# Mutating a minibinder against a bacterial HD domain protein

The target is a bacterial HD domain-containing protein, and the sequence used here may represent just one domain of it.

Target sequence: MKQNKPTEQIEQGLIGLTRIKDQELKNDIIACWQRCWNESAWENLKDCPFNPHLSDVSLVEHVNCLTDLVLGAADSLEKHNPELKLDRQYLITGVLLHDVSKLVEIEPSDEGPIFSALNRQMPHATYGAMVAMAQGLSPKIANIILAHTKLTGATPDSPEAVLLHYLDYGMADVLRASRKLPLIMVGGSKFGK

The site considered is a largely helical surface with connecting loops, mixing nonpolar, polar and charged side chains. The binder is a 63-residue miniprotein.

Starting design: RRRRRFSASSWSEEEKDRVFLIFLRSFYEYARKYPKSTGGSSGVTFIRFYDLLYEVFLKLFSS

The predicted pose of the binder on its target:
């Protein structure tokens, strides 16, 4: 058996894990991260960027920021729409897993992080959705992962999947705008986030 | 009893079929674009894709 990279970096790095109530679900989320990380070229989890074009933002930092964003947005939406009920456990699970395949879609190089062959050959998030299902997670989890990006063509099948998509792309475009990079919202969808 | 909201026991036949077809289409598009993959990263990508697709198949249809 292949030795695992130190699991405590996952447990300590992803603040959203502390919000998962079901221990078996938490273990499945960690296992998805562990699998992708073990398969990756990243010796330290924090070194994987969220995007090679935004390489000063780590994948872990992106996931943690998005966790805070979706919870805040869910609070505001429910405050102003009392009949709306957003499943926080499903939403946080989606956030924690939506970008897990970035660990194998981005790799280090002599000139900094680059997109891997996997990223060039398969739409972003497809590998991560497959990892989640191989771990035994439901099609609802696969949908929120697949539908978070326009690159898969999957249609979000829940209000939570819709919310995650827009906040993820919104966060990416806020960062892109601040760095004067091409925006996803005006035809940059081929870049992913 | 199983109360796992997000576990495999919650899968309907329609959900299984829909998701598996997405993965099959991804594999078909990969194979069509890269029929003569050589060396390095392409070989690793194929092995990863095949192994994972097989694992998903087993989860859907063998358990």
């Amino acid at each position: 058996m292949k030795q695992n990279k130190p699991t405590e970096q996952i447990e300590q790095g992803l603040i959203g894990l502390t919000r998962i109530k079901d221990q078996e679900l938490k273990n499945d989320i960690i296992a998805c991260w562990q699998r992708c990380w073990n398969e990756s070229a990243w010796e330290n989890l924090k070194d994987c960027p969220f995007n090679p074009h935004l390489s000063d933002v780590s994948l872990v930092e992106h996931v943690n920021c998005l966790t805070d964003l979706v919870l805040g947005a869910a609070d505001s939406l429910e405050k102003h729409n009392p009949e709306l009920k957003l499943d926080r456990q499903y939403l946080i699970t989606g956030v924690l897993l939506h970008d897990v395949s970035k660990l194998v879609e981005i790799e280090p190089s002599d000139e900094g992080p680059i997109f891997s062959a996997l990223n060039r050959q398969m739409p972003h998030a497809t590998y991560g959705a497959m990892v989640a299902m191989a771990q035994g997670l439901s099609p609802k989890i696969a949908n929120i992962i697949l539908a978070h990006t326009k690159l898969t063509g999957a249609t979000p099948d829940s209000p939570e999947a819709v919310l995650l998509h827009y906040l993820d792309y919104g966060m990416a475009d806020v960062l892109r705008a601040s760095r004067k990079l091409p925006l996803i919202m005006v035809g940059g969808s081929k870049f992913g986030k | 009893r199983r109360r796992r909201r997000f576990s495999a026991s919650s899968w309907s036949e329609e959900e299984k079929d829909r998701v598996f077809l997405i993965f099959l289409r991804s594999f078909y598009e990969y194979a069509r674009k890269y029929p003569k993959s050589t060396g390095g990263s392409s070989g690793v990508t194929f092995i990863r894709f095949y192994d994972l697709l097989y694992e998903v198949f087993l989860k859907l249809f063998s358990s």

All structures and binding outcomes here are computed, not measured. Each variant is made from the current lead, the best design so far, and compared with it. Mutations always refer to the binder.

1. S26N changes a serine in the first helix of the starting design, which has no reliable pose from which to read contacts. The variant shows improved predicted binding and becomes the current lead. Asn26 rests against target Pro123 and Thr126 and hydrogen-bonds to the threonine. Its amide reaches farther than a serine hydroxyl, which may help fix the helix in place.

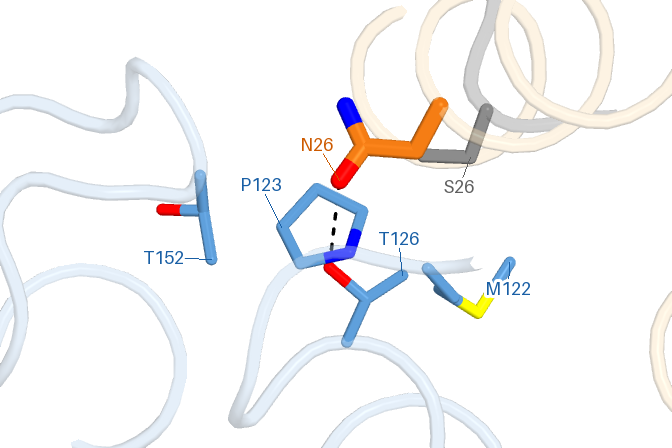
S26N near target Met122, Pro123, Thr126 and Thr152, with the old side chain gray, the new one orange and target residues blue. These views use one predicted model apiece and draw its polar contacts as dashes; the text counts only contacts that most of the models share.

2. L52M replaces a second-helix leucine that lies against target Tyr127, Met130 and Val131. The target is predicted to associate less readily with this variant, so Leu52 stays. The complex no longer has a dependable pose. Methionine is also nonpolar, but its flexible, unbranched chain may fit this patch less snugly.

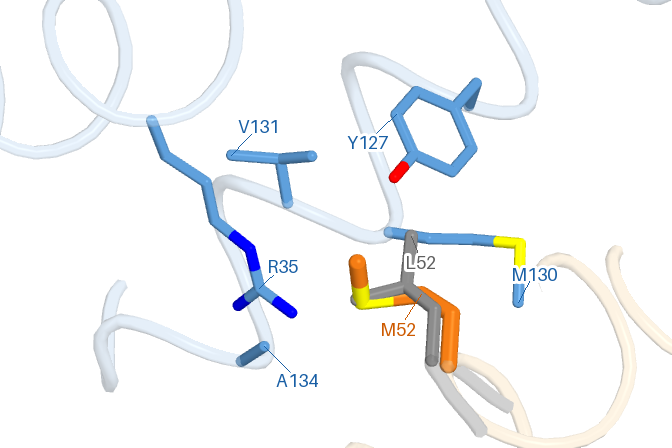
L52M with target Arg35, Tyr127, Met130, Val131 and Ala134.

3. S7P alters a loop serine that only grazes target Gly136 and Ser138. The mutation appears inconsequential for predicted binding and is not kept. Pro7 makes no lasting contact, and neighboring binder Phe6 loses its backbone hydrogen bond to target Ser138. Proline may constrain the loop, though at no evident net cost.

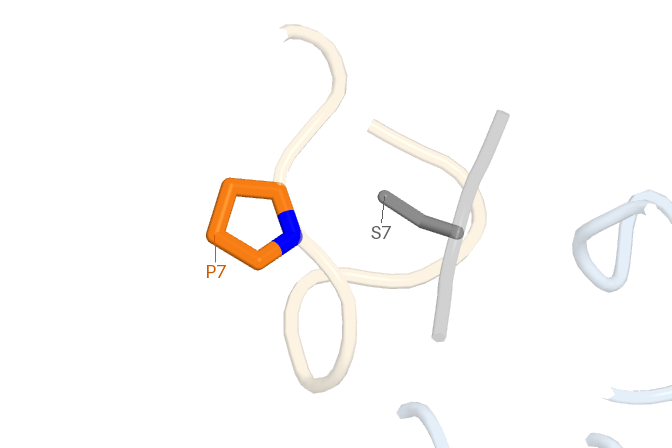
S7P, with the old binder overlaid on the new pose and no target residue near enough to draw.

4. R2L and R5S together change the binder's N-terminal tail, where Arg2 has no stable contact and Arg5 forms a salt bridge with target Asp87. The variant shows essentially unchanged predicted binding, and neither mutation is retained. Leu2 settles against target Leu25, Gln89, Tyr90 and Ile141, while Ser5 finds no partner. Binder Phe6 loses Leu25, Tyr90 and its backbone bond to Ser138. One nonpolar group seems to displace another, so gains and losses may cancel.

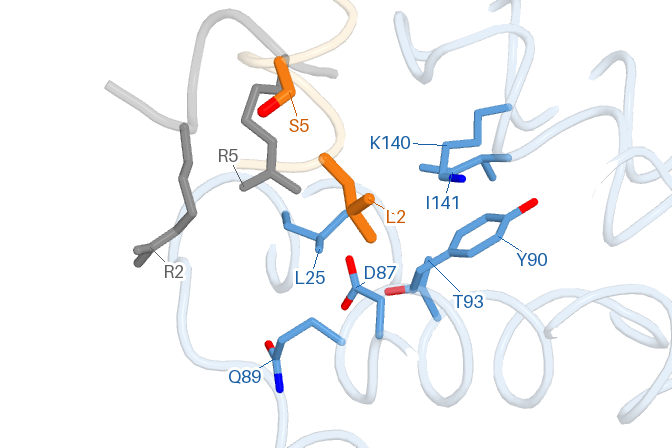
R2L and R5S, with the old binder overlaid on the new pose, near target Leu25, Asp87, Gln89, Tyr90, Lys140 and Ile141.

5. F23W enlarges a first-helix phenylalanine nestled among target Ala129, Met130, Met133 and Leu146. This variant is expected to associate far less readily than the current lead and is discarded. No trustworthy pose remains. The indole is probably too bulky for a hydrophobic space that accommodates a phenyl ring.

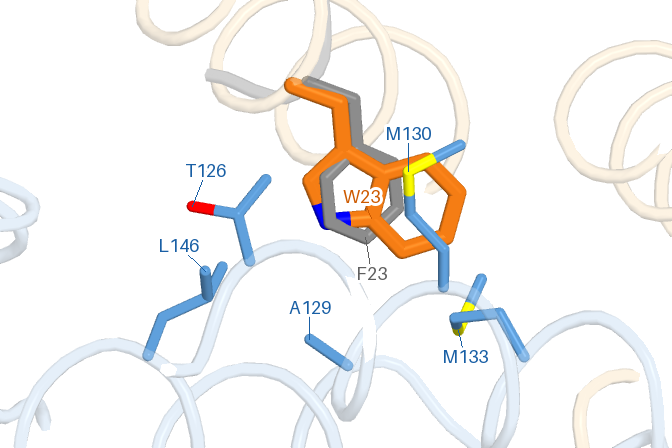
F23W with target Thr126, Ala129, Met130, Met133 and Leu146.

6. R2Q removes the charge from a tail arginine with no consistent target partner. It appears neutral for modelled binding, and the current lead stands. Gln2 is equally unengaged, suggesting that this charge contributes little. Binder Asn26 loses contact with target Pro123, without apparent consequence.

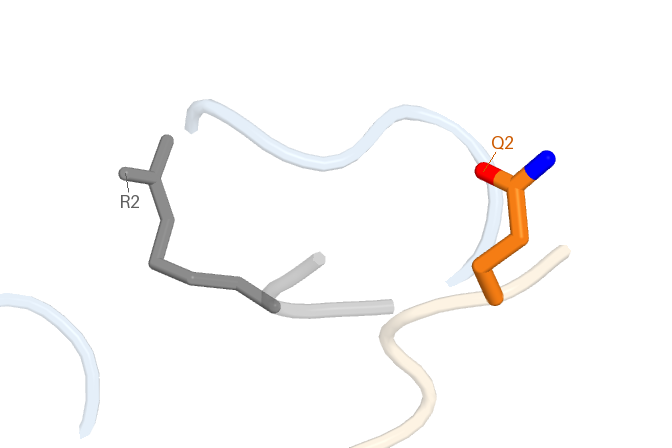
R2Q, with the old binder overlaid on the new pose and no target residue within drawing range.

7. F49Y adds a hydroxyl to a second-helix ring that contacts target Leu118, Met122 and Tyr127. The variant shows about the same predicted binding and is set aside. Tyr49 keeps those partners and adds Met130. Binder Tyr30 gains a hydrogen bond to target Gln121, while Asn26 loses Pro123. The hydroxyl seems tolerated, but extra contacts do not guarantee a gain.

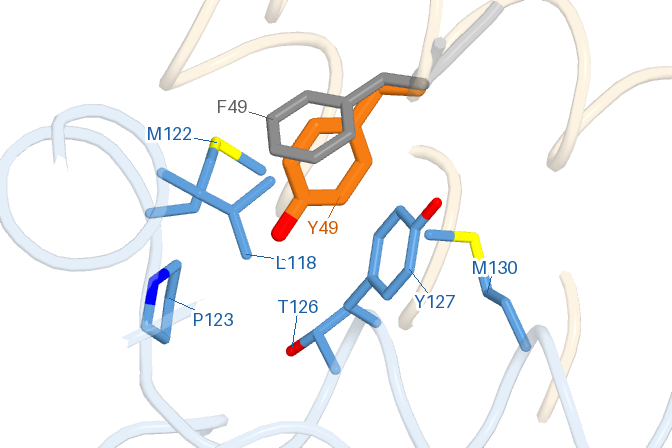
F49Y with target Leu118, Met122, Pro123, Thr126, Tyr127 and Met130.

8. W11Y and F49A pair a change to a loop tryptophan, which lies against target Ser138 and Pro139, with removal of the ring contacting Leu118, Met122 and Tyr127. The target is predicted to associate more readily with this variant, which becomes the current lead. Tyr11 keeps the tryptophan's partners and adds Lys140, while Ala49 only brushes Met122 and Tyr127. Binder Val44 now reaches target Val104, Leu118 and Tyr127, although Thr45 loses Leu118 and Arg48 loses a hydrogen bond to Tyr127. The loop may fit better, or the second helix may reseat itself, but neither mutation can be credited alone.

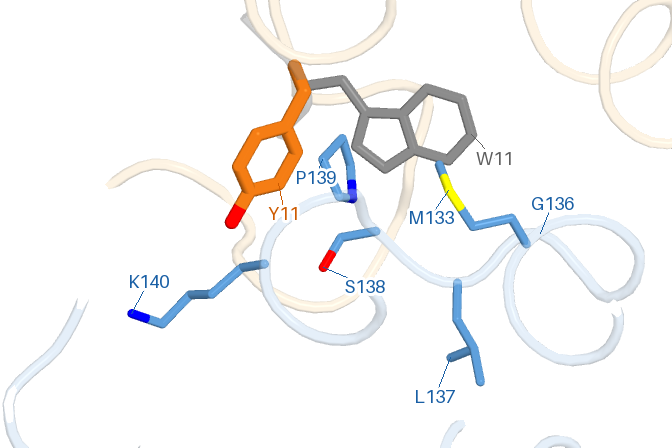
W11Y with target Met133, Gly136, Leu137, Ser138, Pro139 and Lys140.

9. R1M replaces the N-terminal arginine, which has no persistent contact. It appears to make no real difference to predicted binding and is not adopted. Met1 also stays unengaged, as might be expected of a mobile chain end. Binder Phe6 and Val44 shed some contacts at no clear cost.

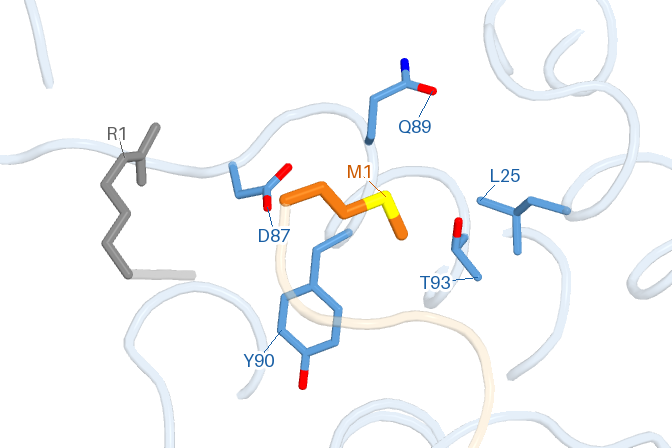
R1M, with the old binder overlaid on the new pose, near target Leu25, Asp87, Gln89, Tyr90 and Thr93.

10. V56A shortens a second-helix valine touching target Met130, Met133 and Ala134. The variant shows little change in predicted binding, so Val56 stays. Ala56 only skims those residues. Binder Lys59 gains contact with Met133 as Val19 loses it, so local rearrangement may compensate in this particular background.

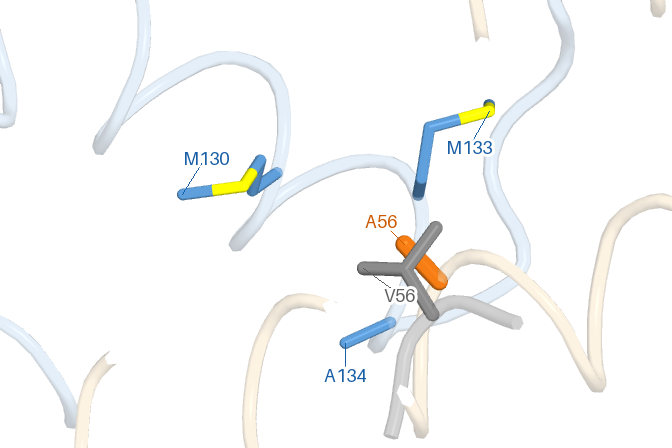
V56A with target Met130, Met133 and Ala134.

11. Y34I changes a loop tyrosine that has no regular target contact. This variant is expected to associate about as readily as the current lead and is not carried forward. Ile34 lightly touches target Gln121, and binder Arg25 loses a hydrogen bond to the Thr152 backbone. The position seems too peripheral for the swap to matter.

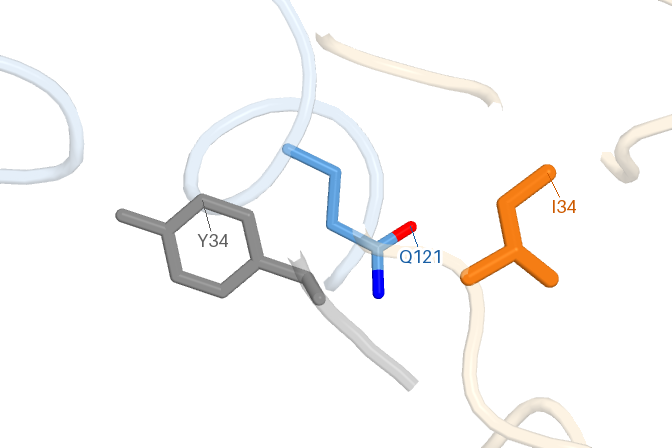
Y34I beside target Gln121, with the old binder overlaid on the new pose.

12. T45A trims a second-helix threonine that now lacks a stable contact. The mutation appears beneficial to predicted binding and joins the current lead. Ala45 sits against target Ala117 and Leu118. Binder Arg48 gains contact with Tyr127, while Val44 gives up Val104, Leu118 and Tyr127. Alanine favors helices, and its small nonpolar side chain plausibly permits a closer approach.

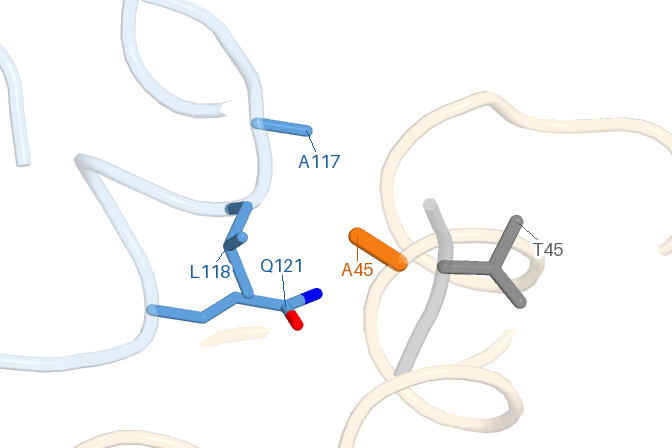
T45A with target Ala117, Leu118 and Gln121.

13. V56A is now made alongside Ala45, in a design where Val56 touches target Met130 and Ala134. The variant shows sharply reduced predicted binding and is dropped. Ala56 again only skims Met130, Met133 and Ala134. Binder Tyr30 and Ala49 gain contacts and Arg25 loses its bond to Thr152, but no new Lys59 contact appears. The reseated helix may depend more on valine's bulk, although the contacts do not fully explain the contrast with variant 10.

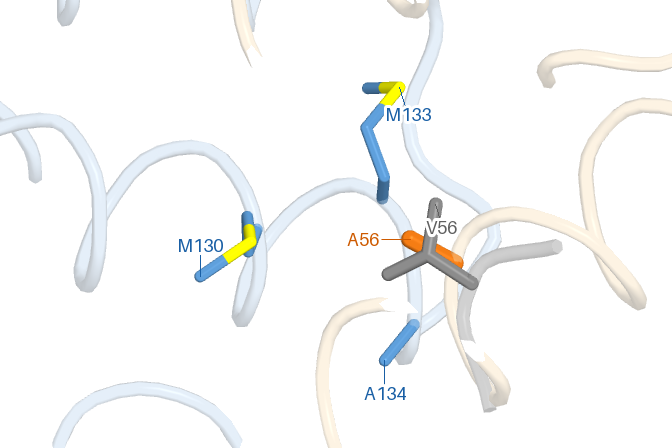
V56A in the Ala45 background, with target Met130, Met133 and Ala134.

14. A45K puts a long, charged side chain where alanine meets target Ala117 and Leu118. The target is predicted to associate much less readily with this variant, so Ala45 stays. Lys45 finds no stable partner, and binder Arg25, Arg48 and Lys59 all lose contacts. Taken with the threonine result, this suggests a tight, nonpolar spot.

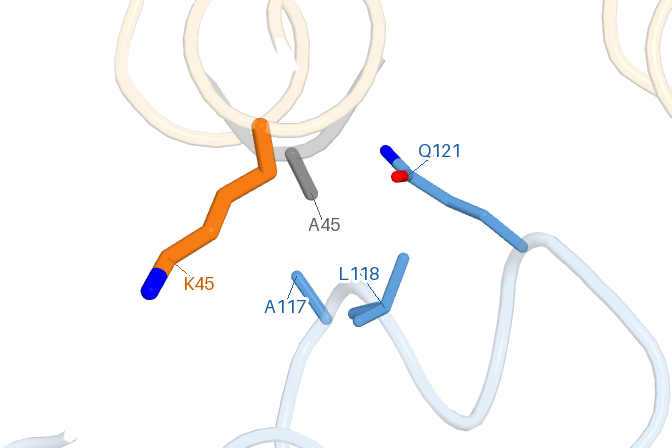
A45K with target Ala117, Leu118 and Gln121.

15. R4F replaces a tail arginine that forms salt bridges with target Glu24 and Asp28. It appears favorable for predicted binding, and the variant becomes the current lead. Phe4 lodges among target Leu25, Gln89, Tyr90, Lys140 and Ile141, with its backbone hydrogen-bonded to Ser138. Binder Arg3 now pairs with Asp87, while Arg5 pairs with Asp28 and bonds to the Gln135 backbone. Some contacts elsewhere disappear, including that of Phe6 with Tyr90. The ring probably anchors the tail while the flanking arginines take over the charge pairing.

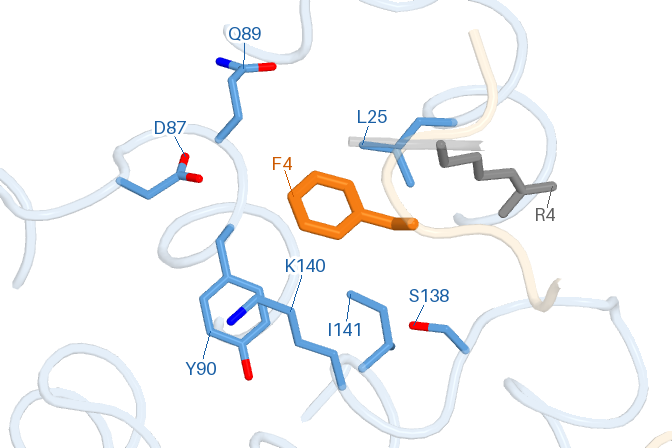
R4F, with the old binder overlaid on the new pose, among target Leu25, Asp87, Gln89, Tyr90, Ser138, Lys140 and Ile141.

16. R1M is made in this new tail, where Arg1 grazes target Asp22 and Glu24. The variant shows effectively unchanged predicted binding and is not kept. Met1 makes no lasting contact, suggesting that the arginine's glancing interactions add little.

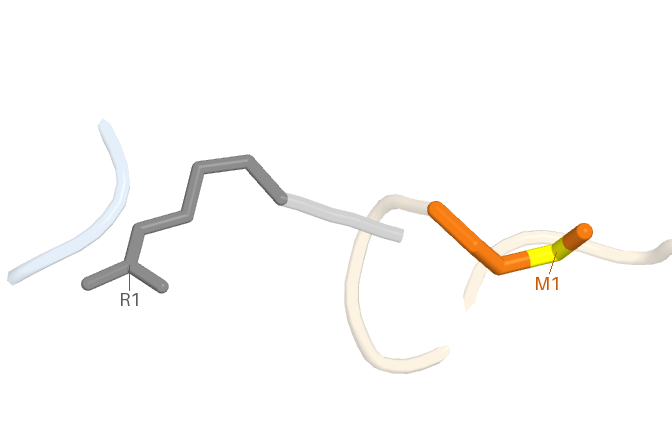
R1M in the Phe4 background, with the old binder overlaid on the new pose and no target residue close enough to show.

17. F4L and V56A shrink both the ring in the target's Leu25, Tyr90 and Ile141 pocket and the valine touching Met130 and Met133. This variant is expected to associate far less readily, and both mutations are discarded. Leu4 keeps the ring's partners and backbone bonds, while Ala56 makes only faint contact. The pose shifts, binder Arg3 loses its salt bridge, and Arg5 loses Gln135 and Gly136. V56A alone was predicted to be costly in variant 13, so the decline cannot be assigned to Leu4.

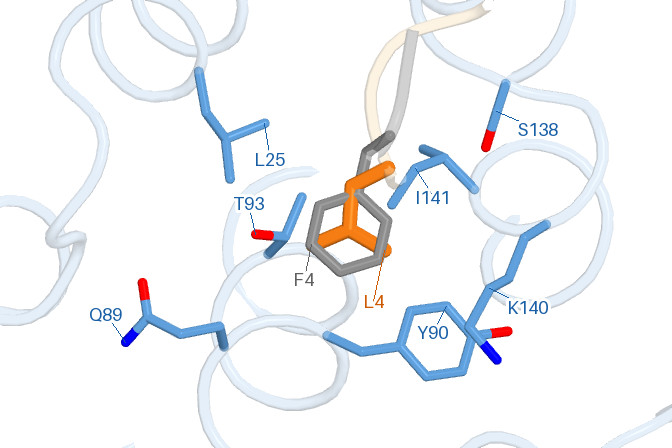
F4L with target Leu25, Gln89, Tyr90, Thr93, Ser138, Lys140 and Ile141.

18. F23V shrinks the phenylalanine held by target Ala129, Met130, Met133 and Leu146. It appears strongly detrimental to predicted binding, so Phe23 stays. Val23 reaches only Met130 and Leu146. Binder Phe4 loses one hydrogen bond to Ser138, and Ala45 loses Leu118. Valine probably underfills the space that tryptophan seems to overfill.

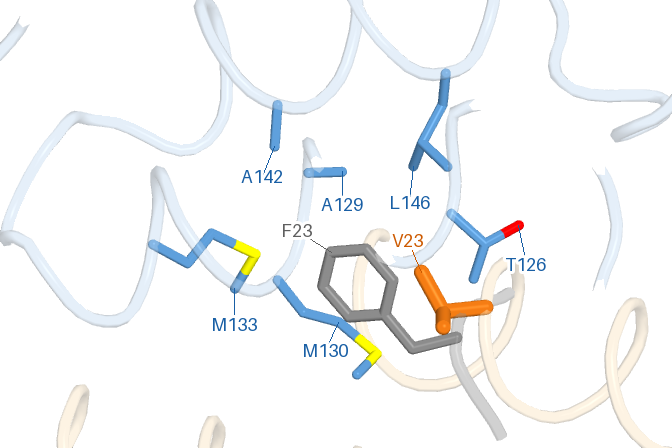
F23V with target Thr126, Ala129, Met130, Met133, Ala142 and Leu146.

The best design overall is variant 15, which carries R4F, W11Y, S26N, T45A and F49A. Its predicted binding is far better than that of the starting design, and its interface is modelled with confidence.

Final design: RRRFRFSASSYSEEEKDRVFLIFLRNFYEYARKYPKSTGGSSGVAFIRAYDLLYEVFLKLFSS

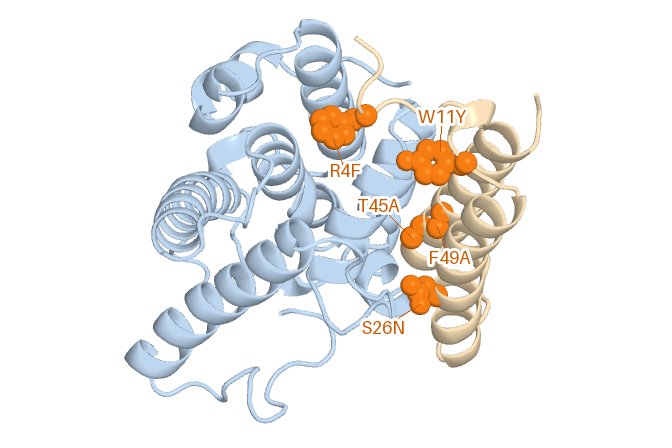
The whole final complex, with the target pale blue, the binder pale orange and side chains that differ from the start as orange spheres.

The predictions favor a closely fitted nonpolar core around target Met130 and Met133. Binder position 23 prefers phenylalanine to either a larger or a smaller residue, position 52 prefers leucine to methionine, and valine is the safer choice at 56. Beside this core, Asn26 supplies hydrogen bonds to target Thr126 and the Thr152 backbone, while position 45 is best kept small and nonpolar against Ala117 and Leu118. Tyr11, against target Ser138 and Pro139, and Ala49, against Tyr127, are supported only as a pair.

In the tail, the predictions favor phenylalanine at position 4 for the target's Leu25, Tyr90 and Ile141 pocket, with Arg3 and Arg5 meeting Asp87 and Asp28. The substitutions tried at binder positions 1, 2, 7 and 34 offer little. They argue against resizing Phe23, placing lysine at 45, or assuming that a trim such as V56A will remain harmless once the rest of the interface changes.